The target was a VOC domain-containing protein from Micrococcales.

Target sequence: MIFVNLPVADLQRSRDFFTAVGYEIDERMSNEVAVGVRLGDNLYAMLLVPEFFARFHDHETARPGTSETLVCLSAEDRQQVDEIVDRAAAAGATDVRTGDDQEYMYGRSYTDPDGHVWEIMWMDVAAATQAGALGE

Starting minibinder sequence: MRRKVTPEEAAELVTDKLRRYFGDNVKLEIDISEDDDYYWVKVIVKNEDPLIAFLVVDKDSGRVIEPVFLPPPR

Backbone model:
């Protein structure tokens, strides 16, 4: 189980964006300072207003235009990669990119409204292993 | 087969953790919801400097998970 904690400027904007992408907002982990987003089974993002996020570190909180982390999420097939990223773009994501585009793997990425980079990737592990892509 | 953690046991596990961390006299306001595998716990720690905590309790093991770490007591 993982919780990725990220600073966001506007909780309602984040709710609208991740819902439009197709993720479920987890109200059990949401209140006036935080929004929980279910990314998959046992996979969560905790989106925190900057004042709350800052309580957990003594550094500078990252701002839009800087990147420290790329979050890569798996997809079930190539079609799901495109569906997720196309919904993100329609919802206002920027910097949409195609990464790997091969028979056994396909990946795309976007930047959300708070400047966080999300990667969505499908891989056929059996096919990738036979092609030598995982065992160099 | 081992018995799953009950909501009352989950509340006790969370209360014990928070009292060890913030002291025995801390007042807690606890809201528990659940799915098939977990209890999802929101807590307001009512002390001189109130704070919000999120915890998750695994129904099978009783493990307490912190989606956001507890900040140091003030």
């Amino acid at each position: 189980m993982i919780f990725v904690n990220l600073p966001v400027a506007d909780l309602q904007r984040s709710r609208d964006f991740f819902t439009a992408v197709g993720y479920e907002i987890d109200e059990r982990m949401s209140n006036e300072v935080a929004v929980g987003v279910r990314l998959g089974d046992n996979l969560y993002a905790m989106l925190l207003v900057p004042e709350f996020f800052a309580r957990f570190h003594d550094h500078e909180t990252a701002r839009p235009g800087t990147s420290e982390t790329l979050v890569c999420l798996s997809a079930e097939d190539r079609q799901q990669v495109d569906e997720i990223v196309d919904r993100a773009a329609a919802a206002g994501a920027t910097d949409v990119r195609t990464g790997d585009d091969q028979e056994y793997m396909y990946g795309r990425s976007y930047t959300d409204p708070d400047g966080h980079v999300w990667e969505i990737m499908w891989m056929d592990v059996a096919a990738a292993t036979q092609a030598g892509a995982l065992g160099e | 087969m081992r018995r799953k953690v009950t909501p009352e046991e989950a509340a006790e596990l969370v209360t014990d953790k928070l009292r060890r961390y913030f002291g025995d006299n801390v007042k807690l306001e606890i809201d528990i919801s659940e799915d098939d595998d977990y209890y999802w716990v929101k807590v307001i720690v009512k002390n001189e400097d109130p704070l919000i905590a999120f915890l998750v309790v695994d129904k099978d093991s009783g493990r307490v998970i912190e989606p956001v770490f507890l900040p140091p007591p003030r």

All structures and outcomes described here were computational predictions, and none was checked by experiment.

The first variant carried the binder mutations Y38M, V41A, F54L and P67S, and its predicted affinity came out behind that of the starting design, which remained the baseline. Binder F54 had rested against target M29, N31, A34 and M46, P67 against target F3, M29 and M46, and Y38 against target M1. The variant could not be placed reliably, so poorer coverage of this largely nonpolar surface was only a plausible explanation.

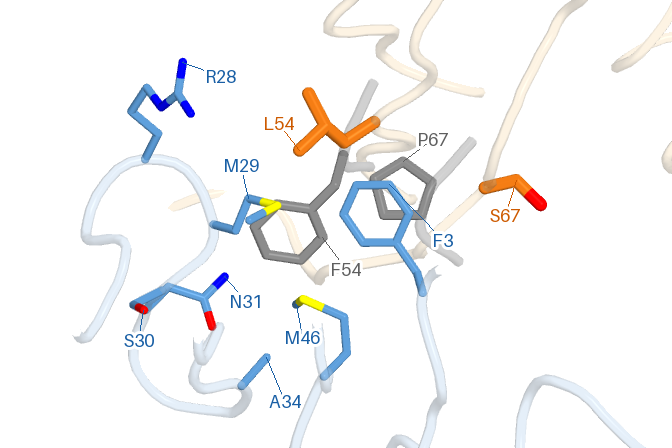
Binder F54L and P67S near target F3, M29, N31, A34 and M46, with old side chains in gray, new ones in orange and target residues in blue. Here and below, any dashes link polar atoms that lie close in one sampled model; the text goes by what most predictions agree on, which may be fewer bonds.

In the comparison of I52D and F69L with the baseline, the predicted advantage went to the variant, and both mutations were kept. Binder I52 had lain against target E32, whereas D52 hydrogen-bonded to target N31 and contacted V33 and F52, suggesting that a short polar side chain suited this site. Binder position 69 only grazed target F56 before and after, while binder residues 49 to 51 gained contacts with target R55.

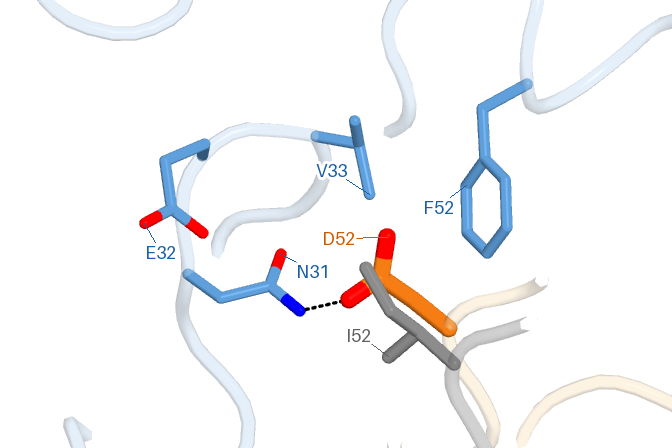
Binder I52D beside target N31, E32, V33 and F52.

When placed in the baseline, K42Q, F54V, V56L and R74Y shifted predicted binding very unfavorably and were discarded. Binder K42 had donated hydrogen bonds to the backbone of target E27 and S30, and binder F54 had spanned five target residues. Losing both the charged amine and the broad ring may have undermined the interface, although no dependable complex was available to show this.

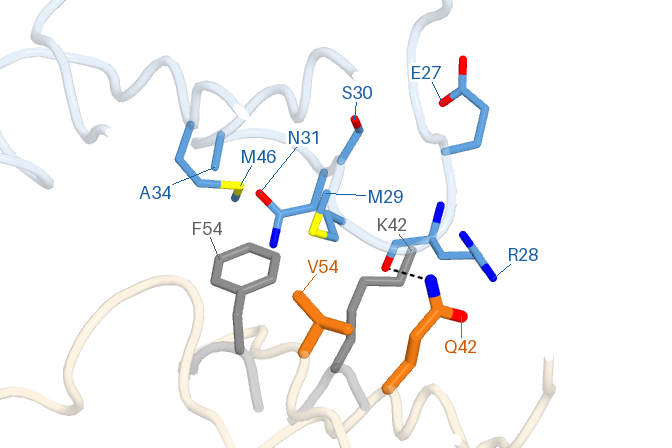
Binder F54V and K42Q with target E27 to N31, A34 and M46.

On its own, L51E pushed predicted binding upward and entered the baseline. The leucine had merely leaned on target R55, whereas the glutamate formed a salt bridge with it, the likely source of the gain. Binder D49 and P50 gave up their bonds to that arginine, but binder P72 acquired a backbone hydrogen bond to it.

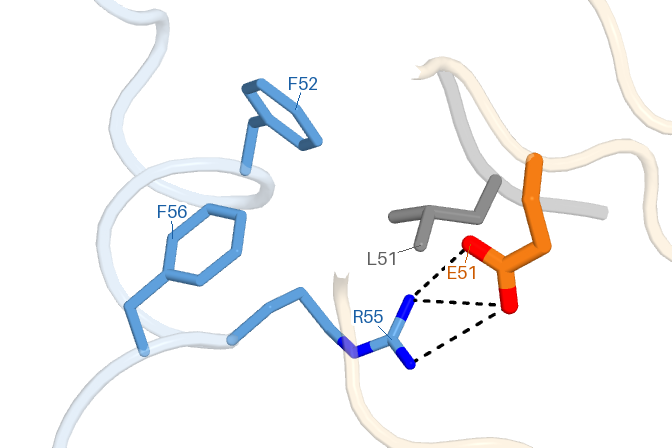
Binder L51E with target F52, R55 and F56.

For K42I with E51R, the prediction was weaker binding, and the baseline stood. Binder I42 still touched target M29, but its side chain could not hydrogen-bond to the target backbone. Binder R51 paired with target E32 instead of R55, which returned to binder D49. The new salt bridges apparently did not repay these losses, although the two mutations were not tested apart.

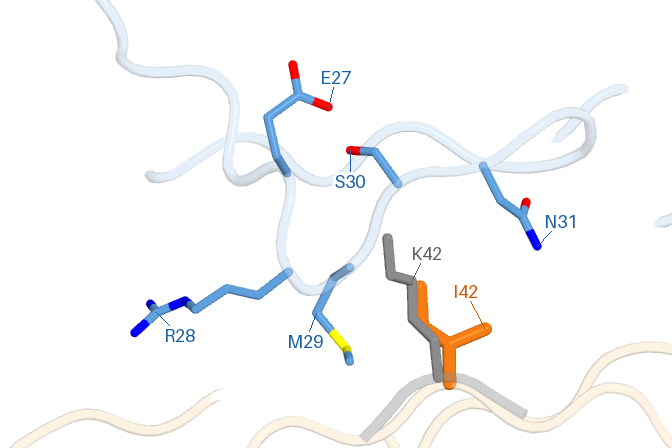
Binder K42I beside the target loop from E27 to N31.

Relative to the baseline, W40F, I44K, V68L and L70P strengthened the modelled association, and all four were carried forward. Binder K44 formed a salt bridge with target E32, where isoleucine had made no lasting contact. The longer L68 reached target N5 while retaining M46, L48, F52 and F56, and binder P70 settled against target F56. Binder F40 kept target R28, M29 and Y44 but released F3, which binder V56 now contacted. Both charge pairing and fuller nonpolar packing could have contributed.

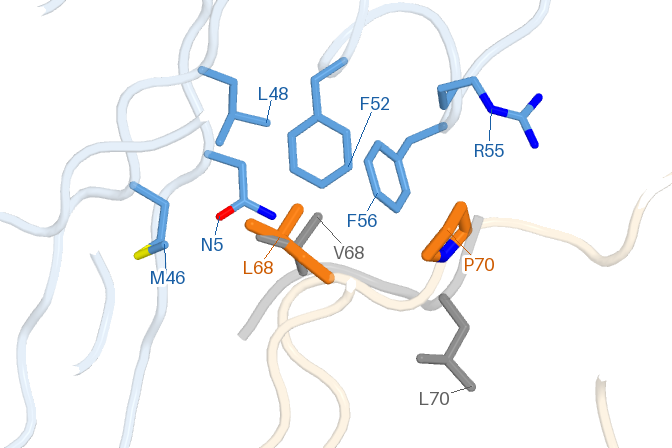
Binder V68L and L70P with target N5, M46, L48, F52 and F56.

The computed affinity of the variant bearing D52H, I65L, L69V and P70L fell behind the baseline, and it was set aside. Binder H52 preserved the hydrogen bond to target N31 and removed a negative charge near target E32, while positions 65 and 69 stayed peripheral. However, L70 scarcely reached target F56, and backbone hydrogen bonds to target R28 and R55 disappeared, which may have outweighed any electrostatic relief.

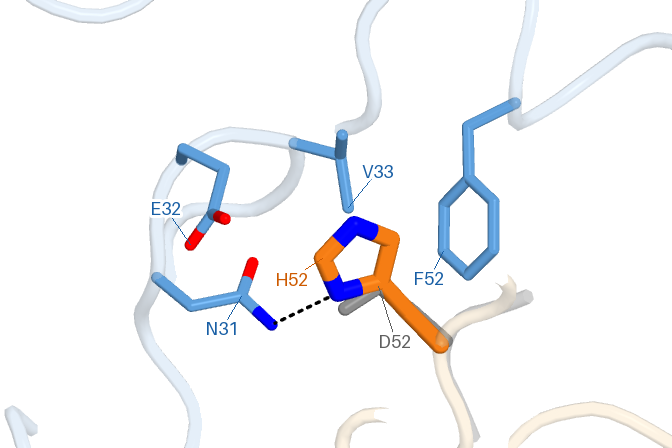
Binder D52H beside target N31, E32, V33 and F52.

Between the E34Q, Y38F, D52E and L68V variant and the baseline, predicted binding favored the baseline. Binder F38 and E52 reproduced the contacts of their predecessors. The shorter V68 lost target N5 and L48, and binder position 34 lost its backbone hydrogen bond to target R28, making these the more evident candidates for the decline.

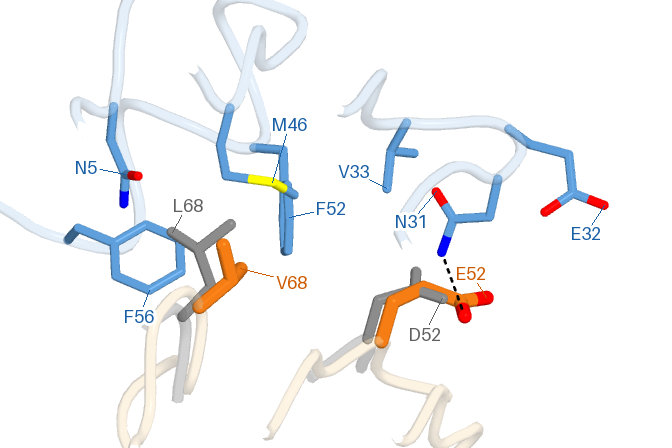
Binder L68V and D52E with target N5, N31, E32, M46, F52 and F56.

Introducing S33D, K44T, L68V and P70L moved predicted binding sharply in the unfavorable direction, and none was retained. Binder D33 still contacted target R28, but T44 lost the salt bridge to target E32, V68 lost target M46 and L48, and L70 largely withdrew from target F56. Three recently improved contacts were thus weakened together, which probably accounted for the size of the drop.

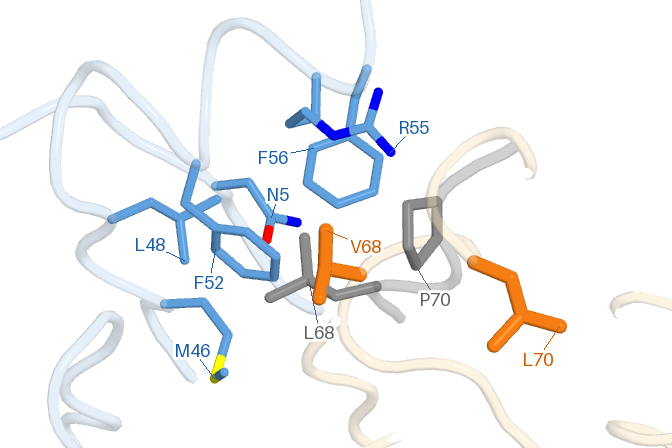
Binder L68V and P70L with target N5, M46, L48, F52 and F56.

Together, D35V, Y38W, F40V and L69Y drove expected binding far below the baseline. No trustworthy arrangement of the complex emerged. Binder positions 35 and 69 had been marginal, whereas Y38 had covered target M1 and F40 had covered target R28, M29 and Y44. Valine may have been too small to replace the ring at 40, though the bulkier W38 could also have interfered.

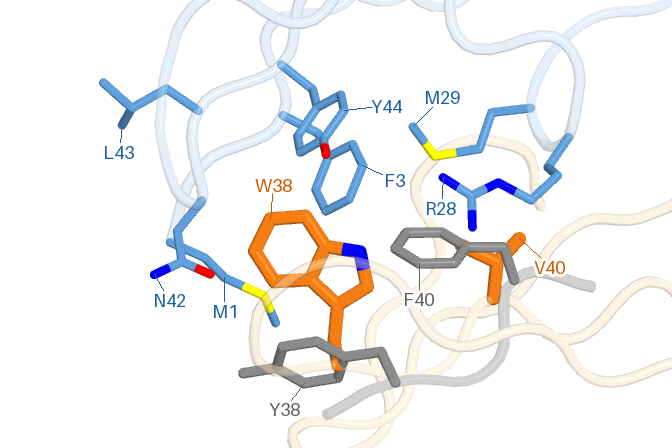
Binder F40V and Y38W with target M1, F3, R28, M29 and Y44.

The verdict on Y21H, N25G, S33G and E48K was better predicted binding, and this variant became the baseline. Binder positions 21, 25 and 48 had no persistent target contact in either form. G33 lost most of the serine's contact with target R28, while binder K42 regained target M29. These small changes did not readily explain the gain.

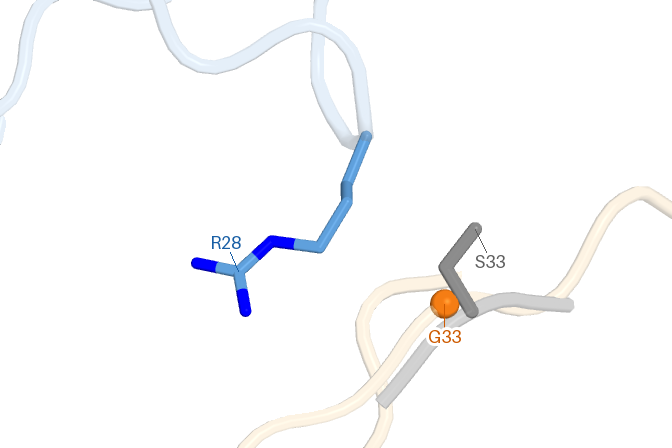
Binder S33G beside target R28.

Compared with this baseline, Y38H, F40V, L55R and V56Y greatly weakened the predicted association and were rejected. Binder V56 had fitted against target M1 and F3, where tyrosine might have been too large, and the ring at binder position 40 was again removed. The variant's placement was too uncertain to distinguish these effects from those of H38 or R55 in the binder.

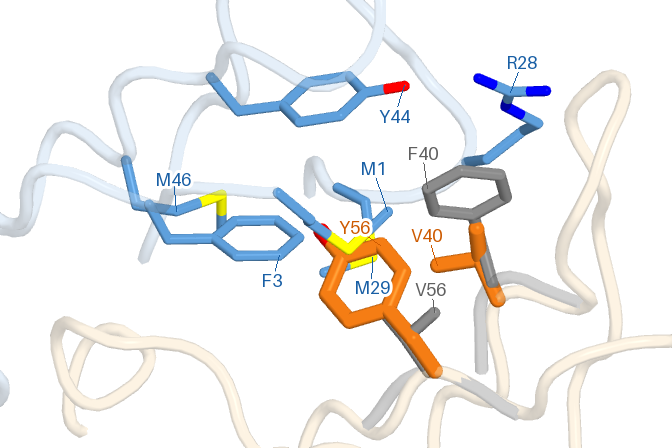
Binder V56Y and F40V, superimposed on the earlier design's pose, with target M1, F3, R28, M29, Y44 and M46.

The predicted affinity of the K4L variant came out about even with the baseline, and the mutation was not adopted. Neither side chain at this binder loop position made steady contact with the target, consistent with the neutral result.

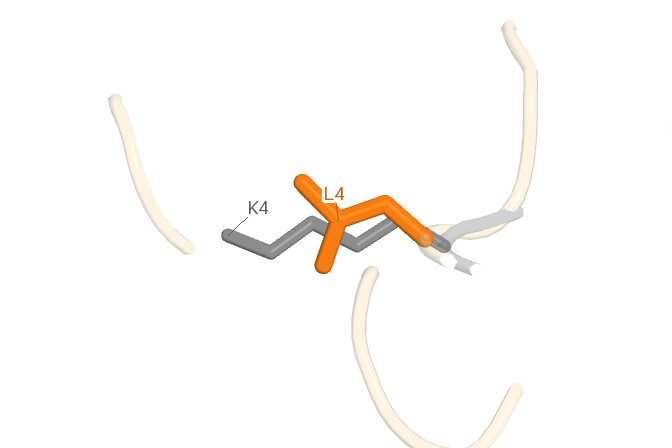
Binder K4L, with no target residue near enough to be drawn.

When K44M and P71Y were weighed against the baseline, the baseline held the advantage in modelled binding. Binder position 71 only brushed target R55 with either residue, but the uncharged M44 forfeited the salt bridge to target E32. Since methionine approaches lysine in length, this suggested that charge mattered at 44, although a cost from replacing the proline could not be excluded.

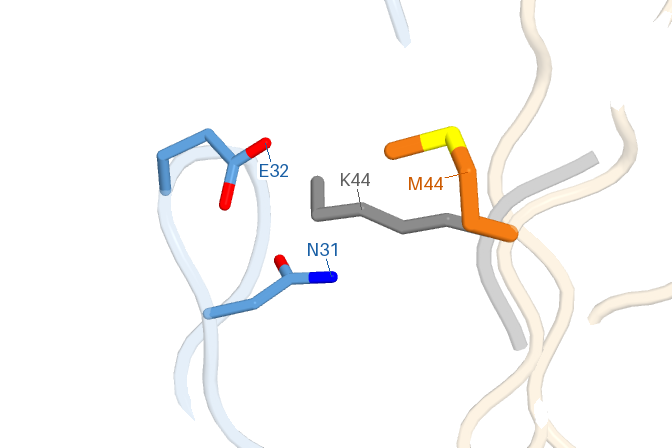
Binder K44M with target N31 and E32.

Placed in the baseline, G33K, K42H, L55P and L69I produced a large unfavorable shift in predicted binding and were dropped. No credible bound structure was obtained. Histidine may have failed to reach the target backbone as binder K42 had, and proline, lacking an amide hydrogen, may have disrupted the binder strand carrying F54 and V56.

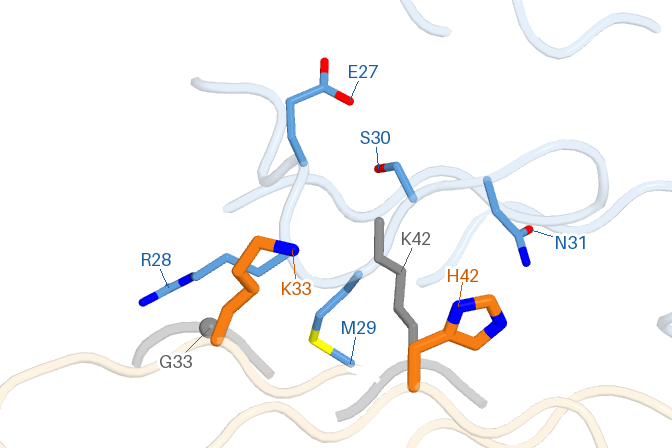
Binder K42H and G33K beside target E27 to N31.

By itself, P71V pushed predicted binding downward, so the proline was kept. Binder V71 made a backbone hydrogen bond to target R55, which proline had only skimmed, so the contacts did not explain the loss. One possibility was that proline usefully stiffened this binder loop.

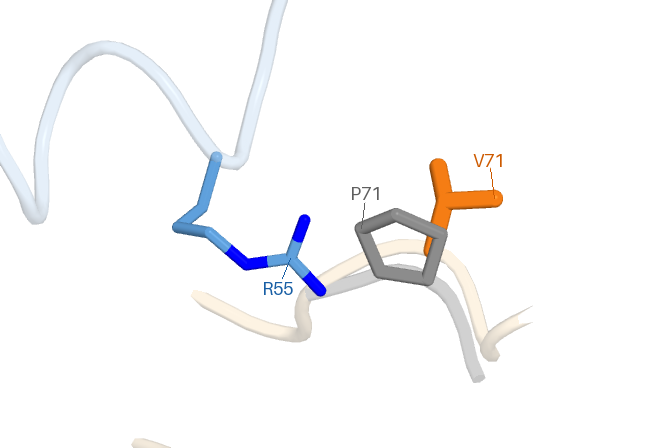
Binder P71V beside target R55.

The best design therefore combined Y21H, N25G, S33G, W40F, I44K, E48K, L51E, I52D, V68L, F69L and L70P. It was predicted to bind far better than the starting design, and its interface was modelled with confidence.

Final binder sequence: MRRKVTPEEAAELVTDKLRRHFGDGVKLEIDIGEDDDYYFVKVKVKNKDPEDAFLVVDKDSGRVIEPLLPPPPR

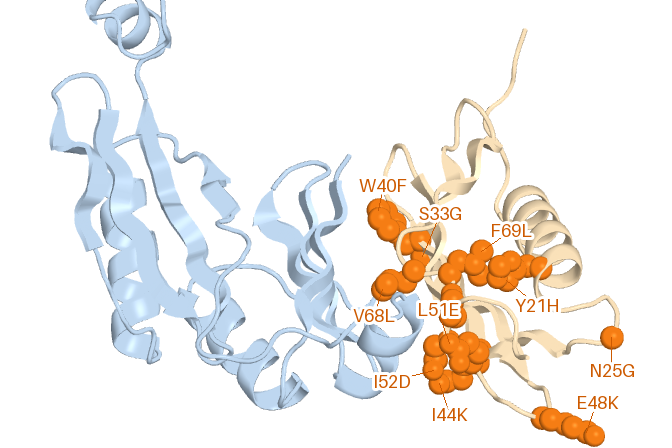
The whole final complex, with the target in pale blue, the binder in pale orange and side chains that differ from the start as orange spheres.

Overall, the predictions favored a binder that covered the target's nonpolar surface with aromatic rings at positions 40 and 54, both meeting target M29, and with Y38 and V56 around target M1. In the binder loop, they favored P67 against target F3 and N5, leucine over valine at 68 for target M46, L48, F52 and F56, and prolines at 70 and 71. The preferred polar residues were binder K42 for the backbone of target E27 and S30, K44 for target E32, E51 for target R55 and D52 for target N31. Of these preferences, only E51 and P71 rested on single mutations, and the others were inferred from contacts and combined changes.

The predictions disfavored variants that removed or reversed the paired charges, shortened L68 or replaced the loop prolines. Every variant that shrank the ring at 40 or 54 to an aliphatic side chain lacked a reliable bound structure, and every variant that replaced K42 fared worse, although other mutations always accompanied these changes.